Substitutions in a minibinder against an Arsenophonus LuxR-type domain

The starting design is a 77-residue minibinder that lays its second and third helices against an HTH luxR-type domain-containing protein from Arsenophonus.

Target: MIRPDDGDFSLFYPIFPELSNKEIDTAMWLYLRFLPKNIATLRGIRTDSVQKQLGSIMEKLQVHSKVELEAVIARRVLIFALCPGALVKI

Starting binder: SAEELIEELEEDVEEFIELVKEAEKKGIIGERIAGVAVMYAKNTVHLAEENKDDEEEIEEEIEKVKSQIEILKEKLN

Predicted structure:
């Protein structure tokens, strides 16, 4: 698994206005295909805390499955990459 | 078969990465975001190779990558 050296996702905070910065960090690790227990290690928190964050993220983004969540995140990352001013249209 | 699906995913991921790097070279995508997108794509293939038994999941990943390729191609026109 390939990951960024510093784990700094602050560049992506604007594309998720629904989420807290901590939730965005977790969403970005999930985007990079890391499992909840690996995310917990990377963030220095408990695995059940990551699972609670994922539940909150899913509620706020109005998705009902891991597959839907991953698709929404991937689409926002791509749209932000191509059109930084289009954040509200995602 | 799983092997055929993984070959298709690898081909699609290669195309996705080429388009992301082209967009970066043209100044459309920033370096940091392009790097994160390339990591996503390479890690997607890695997970599919580790989970060959779940062909339905591999098909879903192929669909996601193809959808993103279409968006990239539209913006690069």
């Amino acid at each position: 698994m390939i990951r960024p050296d510093d784990g700094d996702f602050s560049l992506f905070y604007p594309i998720f206005p629904e989420l807290s910065n901590k939730e965005i960090d977790t969403a970005m690790w999930l985007y990079l295909r890391f499992l909840p227990k690996n995310i917990a290690t990377l963030r220095g928190i408990r695995t059940d805390s990551v699972q609670k964050q994922l539940g909150s993220i899913m509620e706020k983004l109005q998705v009902h499955s891991k597959v839907e969540l991953e698709a929404v995140i991937a689409r926002r990352v791509l749209i932000f990459a191509l059109c930084p001013g289009a954040l509200v249209k995602i | 078969s799983a092997e055929e699906l993984i070959e298709e995913l690898e081909e699609d991921v290669e195309e996705f990465i080429e388009l992301v790097k082209e967009a970066e070279k043209k100044g459309i995508i920033g370096e940091r975001i392009a790097g994160v997108a390339v990591m996503y794509a390479k890690n997607t293939v890695h997970l599919a190779e580790e989970n060959k038994d779940d062909e339905e999941e591999i098909e879903e990943e192929i669909e996601k990558v193809k959808s993103q390729i279409e968006i990239l191609k539209e913006k690069l026109n």

Helix 2 meets the target's N-terminal stretch and its Tyr31 to Arg33, while helix 3 follows target Val67 to Leu82. All structures are computed, and every binding outcome is a prediction from a modeled interface, not a measurement. Below, residues belong to the binder unless marked as the target's.

The variant with methionine in place of Lys42, serine in place of Thr44 and serine in place of Glu61 loses much predicted strength against the starting design. No reliable pose emerges. Originally Lys42 touches target Ile2, while Thr44 hydrogen-bonds to target Arg33 and Glu61 pairs with its charge. Disturbing both arginine partners may be costly.

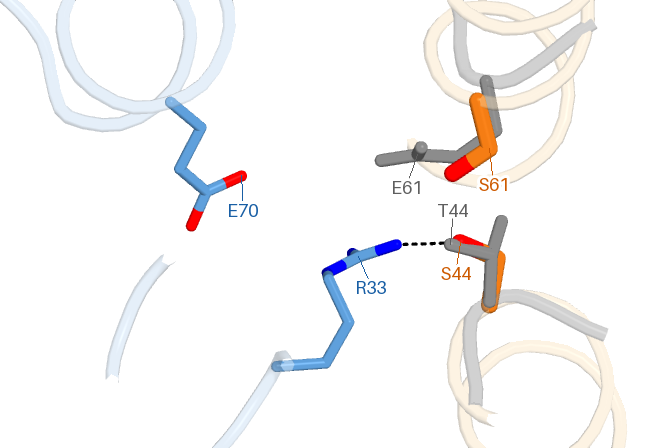
Serines replacing Glu61 and Thr44 near target Arg33 and Glu70, with old side chains gray, new ones orange and target residues blue. The close-ups each come from a single predicted structure, whose polar contacts are dashed; the discussion ignores those that don't recur across predictions.

With valine in place of Ile28 and lysine in place of Asn43, the modeled complex is far less stable. Its pose is uncertain. Loop residue Ile28 only grazes the target, but Asn43, in helix 2, hydrogen-bonds to the backbone of target Ile2 and Leu32, a bridge lysine probably cannot reproduce.

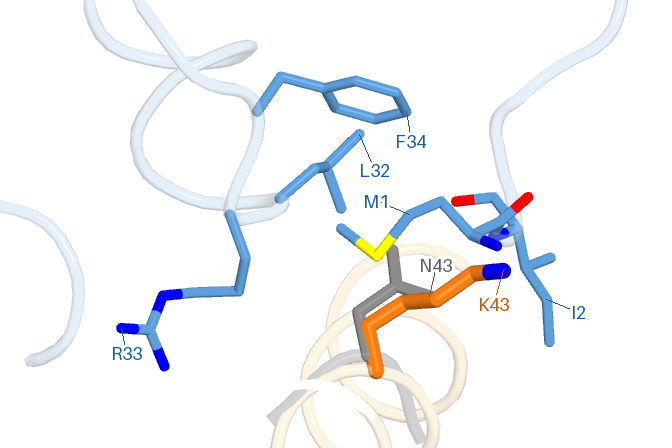
Lysine replacing Asn43, overlaid on the earlier pose, near target Ile2, Leu32 and Arg33.

Under serine in place of Asn43 and methionine in place of Lys75, the predicted interface becomes much weaker. The binder finds no convincing position. Serine may be too short for the backbone bridge, though helix 3's Lys75, which rests on target Leu82, changes too.

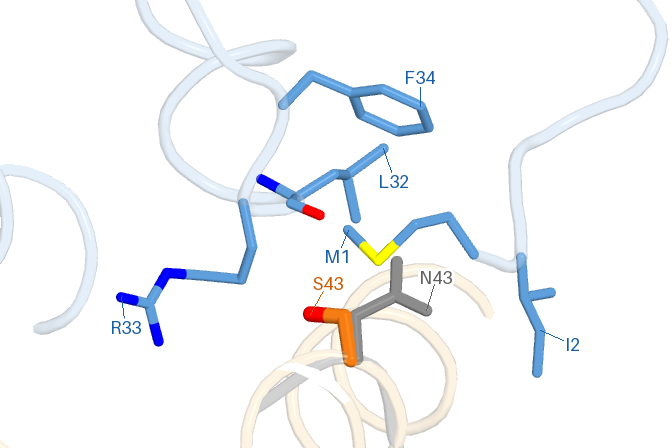
Serine replacing Asn43, overlaid on the earlier pose, near target Ile2 and Leu32.

My read on threonine in place of Ile29 and proline in place of Thr44 is a large predicted loss in affinity. No dependable pose remains. Threonine offers less hydrophobic surface where the loop covers target Ala81 and Leu82, and proline probably distorts helix 2.

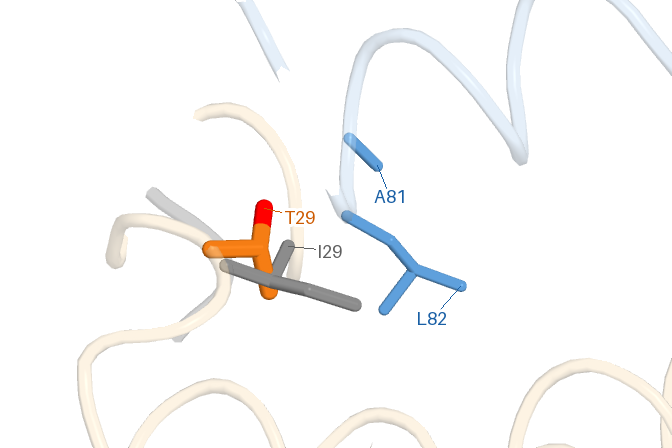
Threonine replacing Ile29, overlaid on the earlier pose, near target Ala81 and Leu82.

Calculations indicate that glutamine in place of Asn43, leucine in place of Glu61 and histidine in place of Lys64 strongly disfavor complex formation. The pose is unresolved. Glutamine's extra carbon may misplace the amide, and the helix 3 substitutions give up salt bridges to target Arg33 and Glu70.

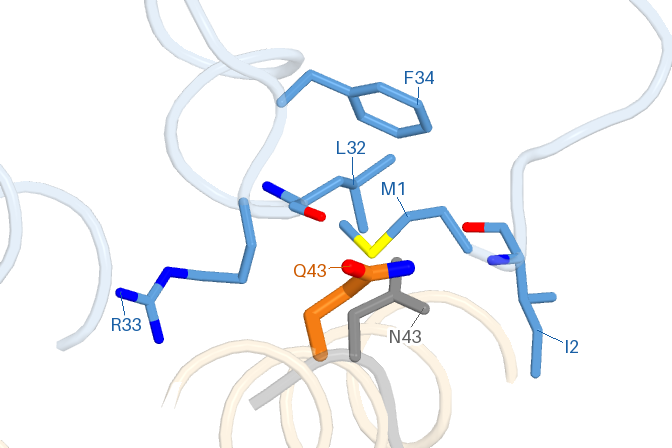
Glutamine replacing Asn43, overlaid on the earlier pose, near target Ile2 and Leu32.

The variant with lysine in place of Gly35 and leucine in place of Lys64 is predicted to bind better, and becomes the current lead. Lys64 pairs with target Glu70 but sits near the positive target Arg33. Leucine removes that repulsion and covers target Ala71 and Ala74, which plausibly outweighs the lost salt bridge. Lys35 makes no lasting contact but may steady helix 2. Meanwhile, Arg32 loses its bonds to target Asp6 and Asp8.

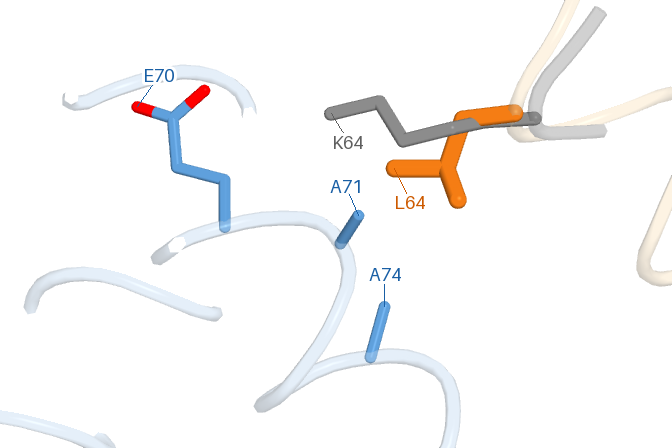
Leucine replacing Lys64 near target Glu70, Ala71 and Ala74.

Tyrosine in place of Val36 and asparagine in place of Glu60 gain predicted strength over the current lead, and both carry forward. From helix 2, valine touches target Phe12 and Tyr31, whereas tyrosine reaches target Pro4, Phe9, Phe12 and Leu32 and hydrogen-bonds to the target's Asp8 backbone. Fuller packing seems the likely reason, since position 60 simply stays against target Val67.

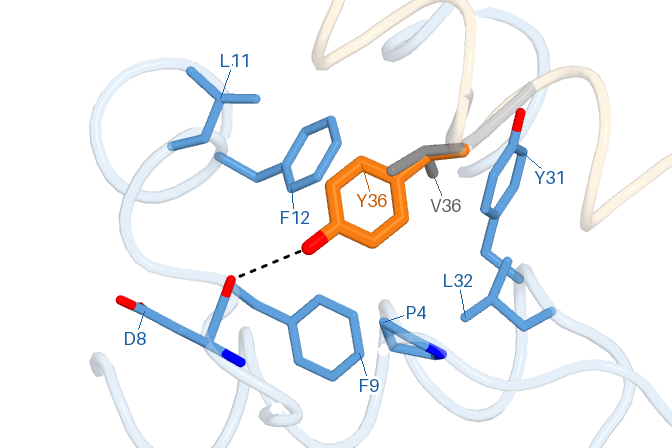
Tyrosine replacing Val36 among target Pro4, Asp8, Phe9 and Phe12.

With tryptophan in place of Leu47 and aspartate in place of Glu61, the modeled complex is about as stable as before, so the lead stands. Aspartate preserves the salt bridge to target Arg33. Leucine lies against that arginine, but the larger ring only brushes it and its neighbors, apparently adding little.

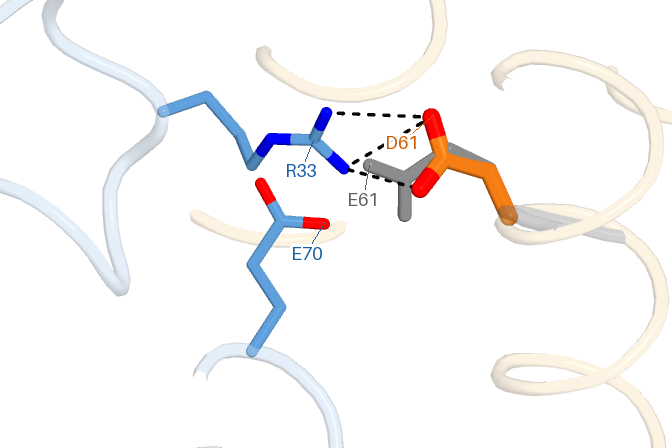
Aspartate replacing Glu61 near target Arg33 and Glu70.

Under valine in place of Ala37, alanine in place of Met39 and alanine in place of Thr44, the predicted interface becomes stronger, making this the current lead. All three lie in helix 2. Ala39 retains methionine's contacts with target Ile2 and Pro4, while positions 37 and 44 remain marginal. Elsewhere, Arg32 and Lys35 form salt bridges with target Asp5, and Tyr36 hydrogen-bonds to it. Less bulk at 39 might let that stretch settle closer, but no substitution is isolated.

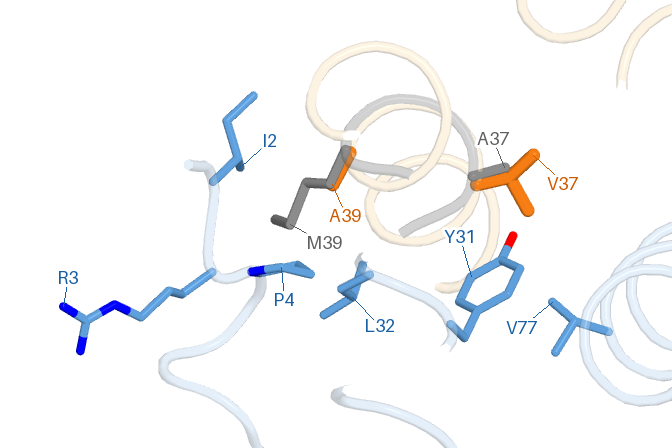
Alanine replacing Met39 and valine replacing Ala37 near target Ile2, Pro4, Tyr31 and Val77.

For leucine in place of Ala44 and asparagine in place of Glu57, I read no real difference in predicted affinity, and neither is kept. Leucine gains contact with target Arg33 as Tyr40 loses it. In helix 3, asparagine sheds both attraction to target Lys66 and repulsion from target Glu70, so the trades may cancel.

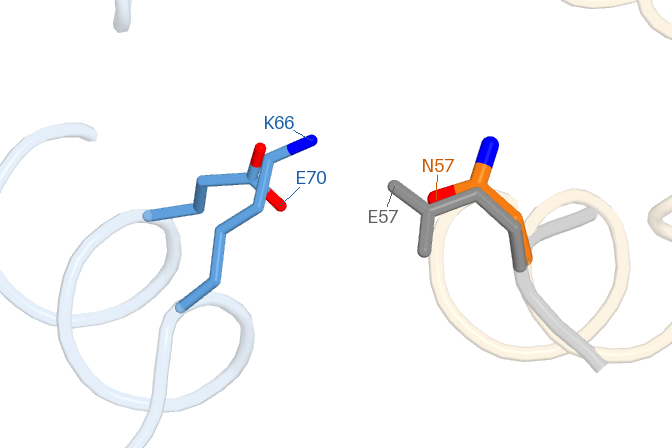
Asparagine replacing Glu57 near target Lys66 and Glu70.

Calculations indicate that aspartate in place of Asn43, tyrosine in place of Glu57 and glutamine in place of Ile71 strongly disfavor binding. Aspartate, lacking the amide's hydrogen donor, loses the backbone bridge. The salt bridge to target Lys66 and the bonds to target Asp5 also vanish. Gln71 still meets target Leu78, though with a more polar side chain.

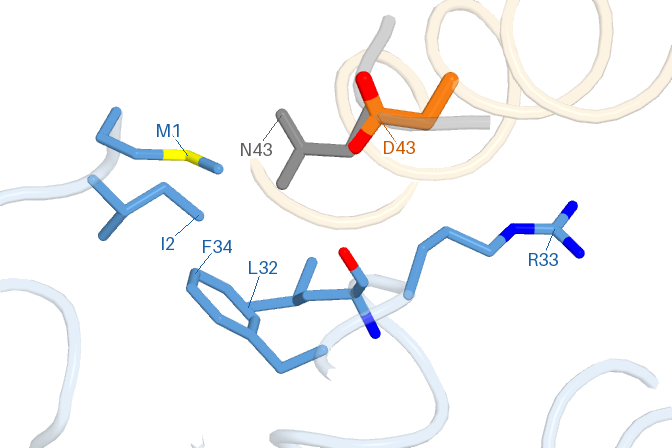
Aspartate replacing Asn43 near target Ile2, Leu32 and Arg33.

The variant with glutamine in place of Ala44 and phenylalanine in place of Leu72 is predicted to bind far worse. The local contacts do not explain this: position 44 still skims target Arg33, and 72, in helix 3, still meets target Leu78 and Leu82. Lost contacts with target Leu35, Lys66 and Val67 suggest a shift in seating.

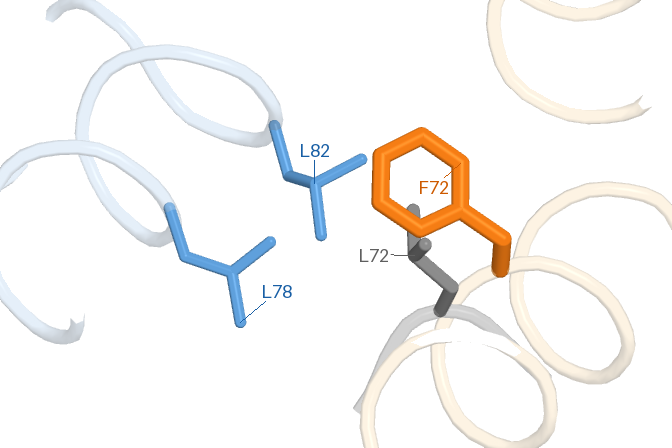
Phenylalanine replacing Leu72 near target Leu78 and Leu82.

Methionine in place of Ile29, phenylalanine in place of Tyr40 and methionine in place of Leu72 roughly keep the predicted strength of the current lead, which stays. Each retains its partners, including target Tyr31 and Arg33 for helix 2's position 40, so that hydroxyl looks dispensable.

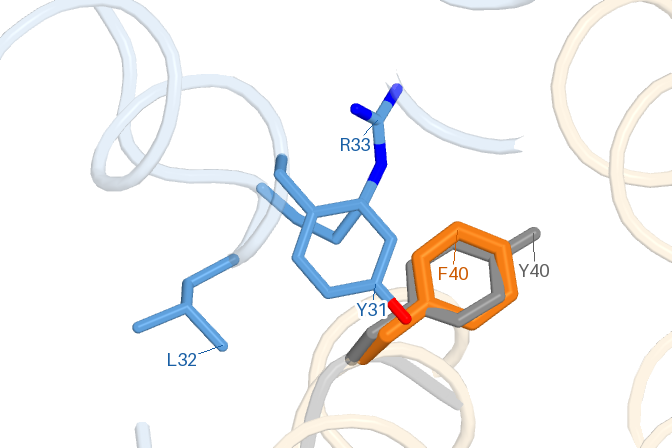
Phenylalanine replacing Tyr40 near target Tyr31 and Arg33.

With phenylalanine in place of Ala39, tryptophan in place of Asn43 and tyrosine in place of Leu72, the modeled complex is far less stable. No trustworthy pose appears. The new helix 2 rings may crowd target Ile2 and Pro4, and tryptophan is unlikely to reproduce the backbone bridge.

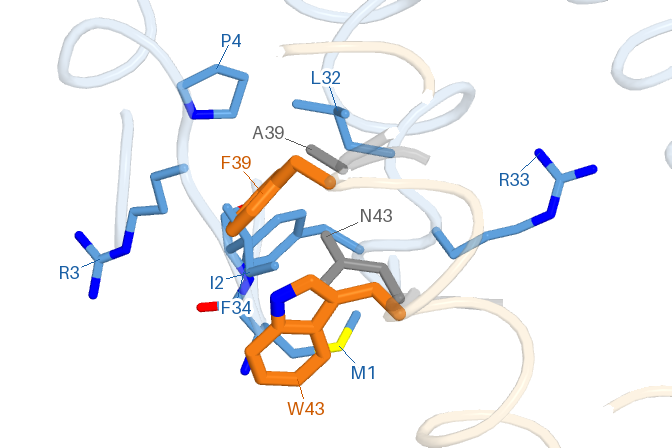
Tryptophan replacing Asn43 and phenylalanine replacing Ala39, overlaid on the earlier pose, near target Ile2, Pro4 and Leu32.

Under tyrosine in place of Asn43, asparagine in place of Leu64 and methionine in place of Ser67, the predicted interface becomes much weaker. Tyrosine bonds to the backbone of target Met1 and Ile2 but no longer Leu32. Asn64 largely abandons the target's alanine patch, and Met67, previously out of contact as serine, only grazes target Arg75. Both the broken bridge and the lost packing could matter.

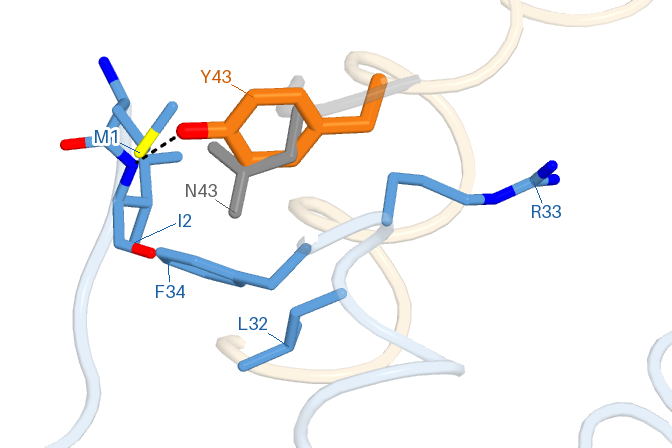
Tyrosine replacing Asn43 near target Met1, Ile2 and Leu32.

My read on methionine in place of Ile29 and phenylalanine in place of Tyr36 is little change in predicted affinity, leaving the lead in place. Met29 still covers target Ala81 and Leu82. Phenylalanine keeps the ring contacts without the hydrogen bonds to target Asp5 and Asp8, suggesting that the ring matters more than the hydroxyl.

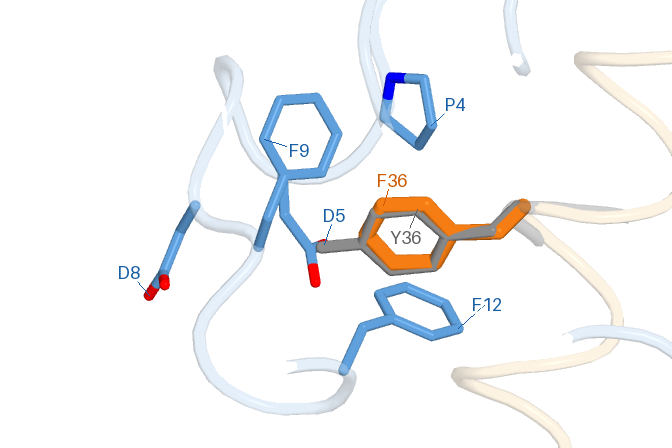
Phenylalanine replacing Tyr36 among target Pro4, Asp5, Asp8, Phe9 and Phe12.

Calculations indicate that glutamine in place of Glu61 and glutamine in place of Leu72 disfavor complex formation. Gln61 trades the salt bridge for hydrogen bonds to target Arg33 and Glu70, while Gln72 keeps target Leu78 but leaves Leu82. Either change could contribute.

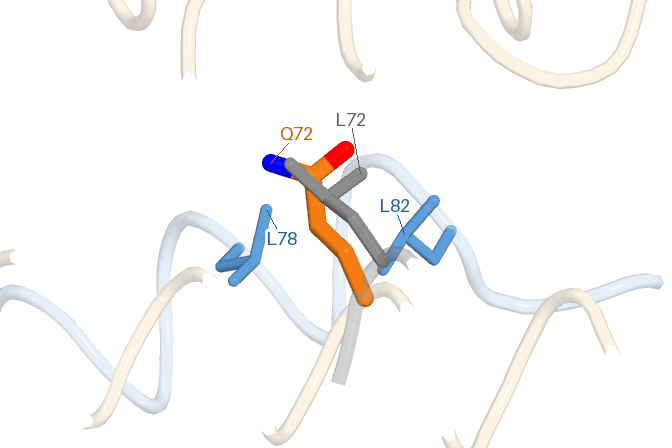
Glutamine replacing Leu72 near target Leu78 and Leu82.

The variant with isoleucine in place of Leu64 and histidine in place of Leu72 is predicted to bind about the same, and is not kept. Isoleucine stays on target Ala71, exchanging Ala74 for Glu70. Histidine holds only target Leu82, so position 72 apparently need not touch both leucines.

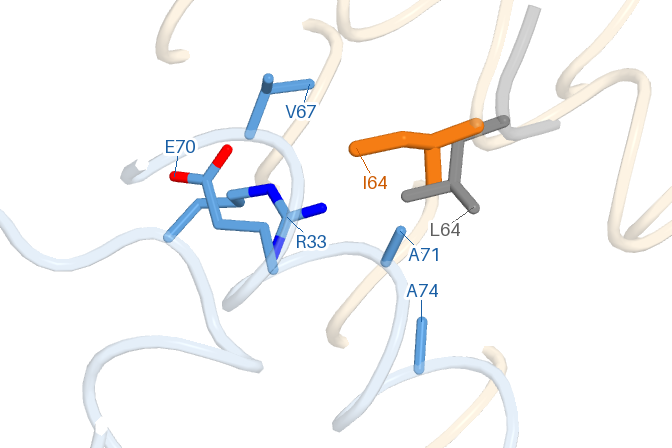
Isoleucine replacing Leu64 near target Glu70, Ala71 and Ala74.

The best design overall carries Lys35, Tyr36, Val37, Ala39, Ala44, Asn60 and Leu64. It is predicted to bind far better than the start, with a confidently modeled interface.

Final binder: SAEELIEELEEDVEEFIELVKEAEKKGIIGERIAKYVVAYAKNAVHLAEENKDDEEEIENEIELVKSQIEILKEKLN

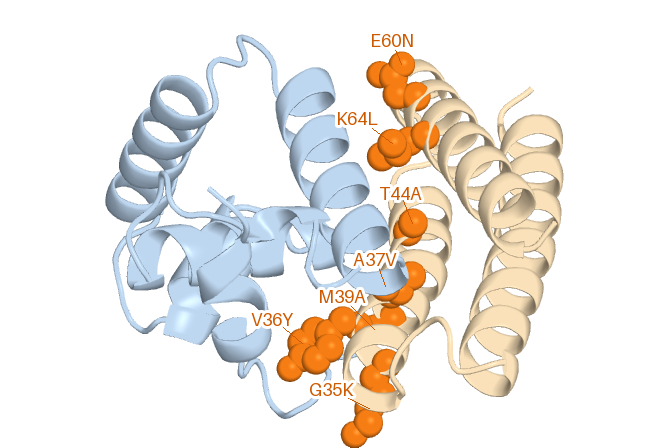
The final complex, with the target pale blue, the binder pale orange and substituted side chains as orange spheres.

For this target, the predictions favor asparagine at 43, bridging the backbone of target Ile2 and Leu32. Every variant replacing it fares far worse, although each carries other substitutions. They also favor aromatic rings at 36 and 40, an acid at 61 facing target Arg33, and leucine or isoleucine at 64 against target Ala71. The best model pairs positive side chains at 32 and 35 with target Asp5, keeps 39 small, and covers the target's Leu78 to Leu82 patch with hydrophobic residues at 29, 71 and 72. On less certain evidence from combined substitutions, the predictions argue against proline in helix 2, removing the charge at 61, and phenylalanine or tyrosine at 72.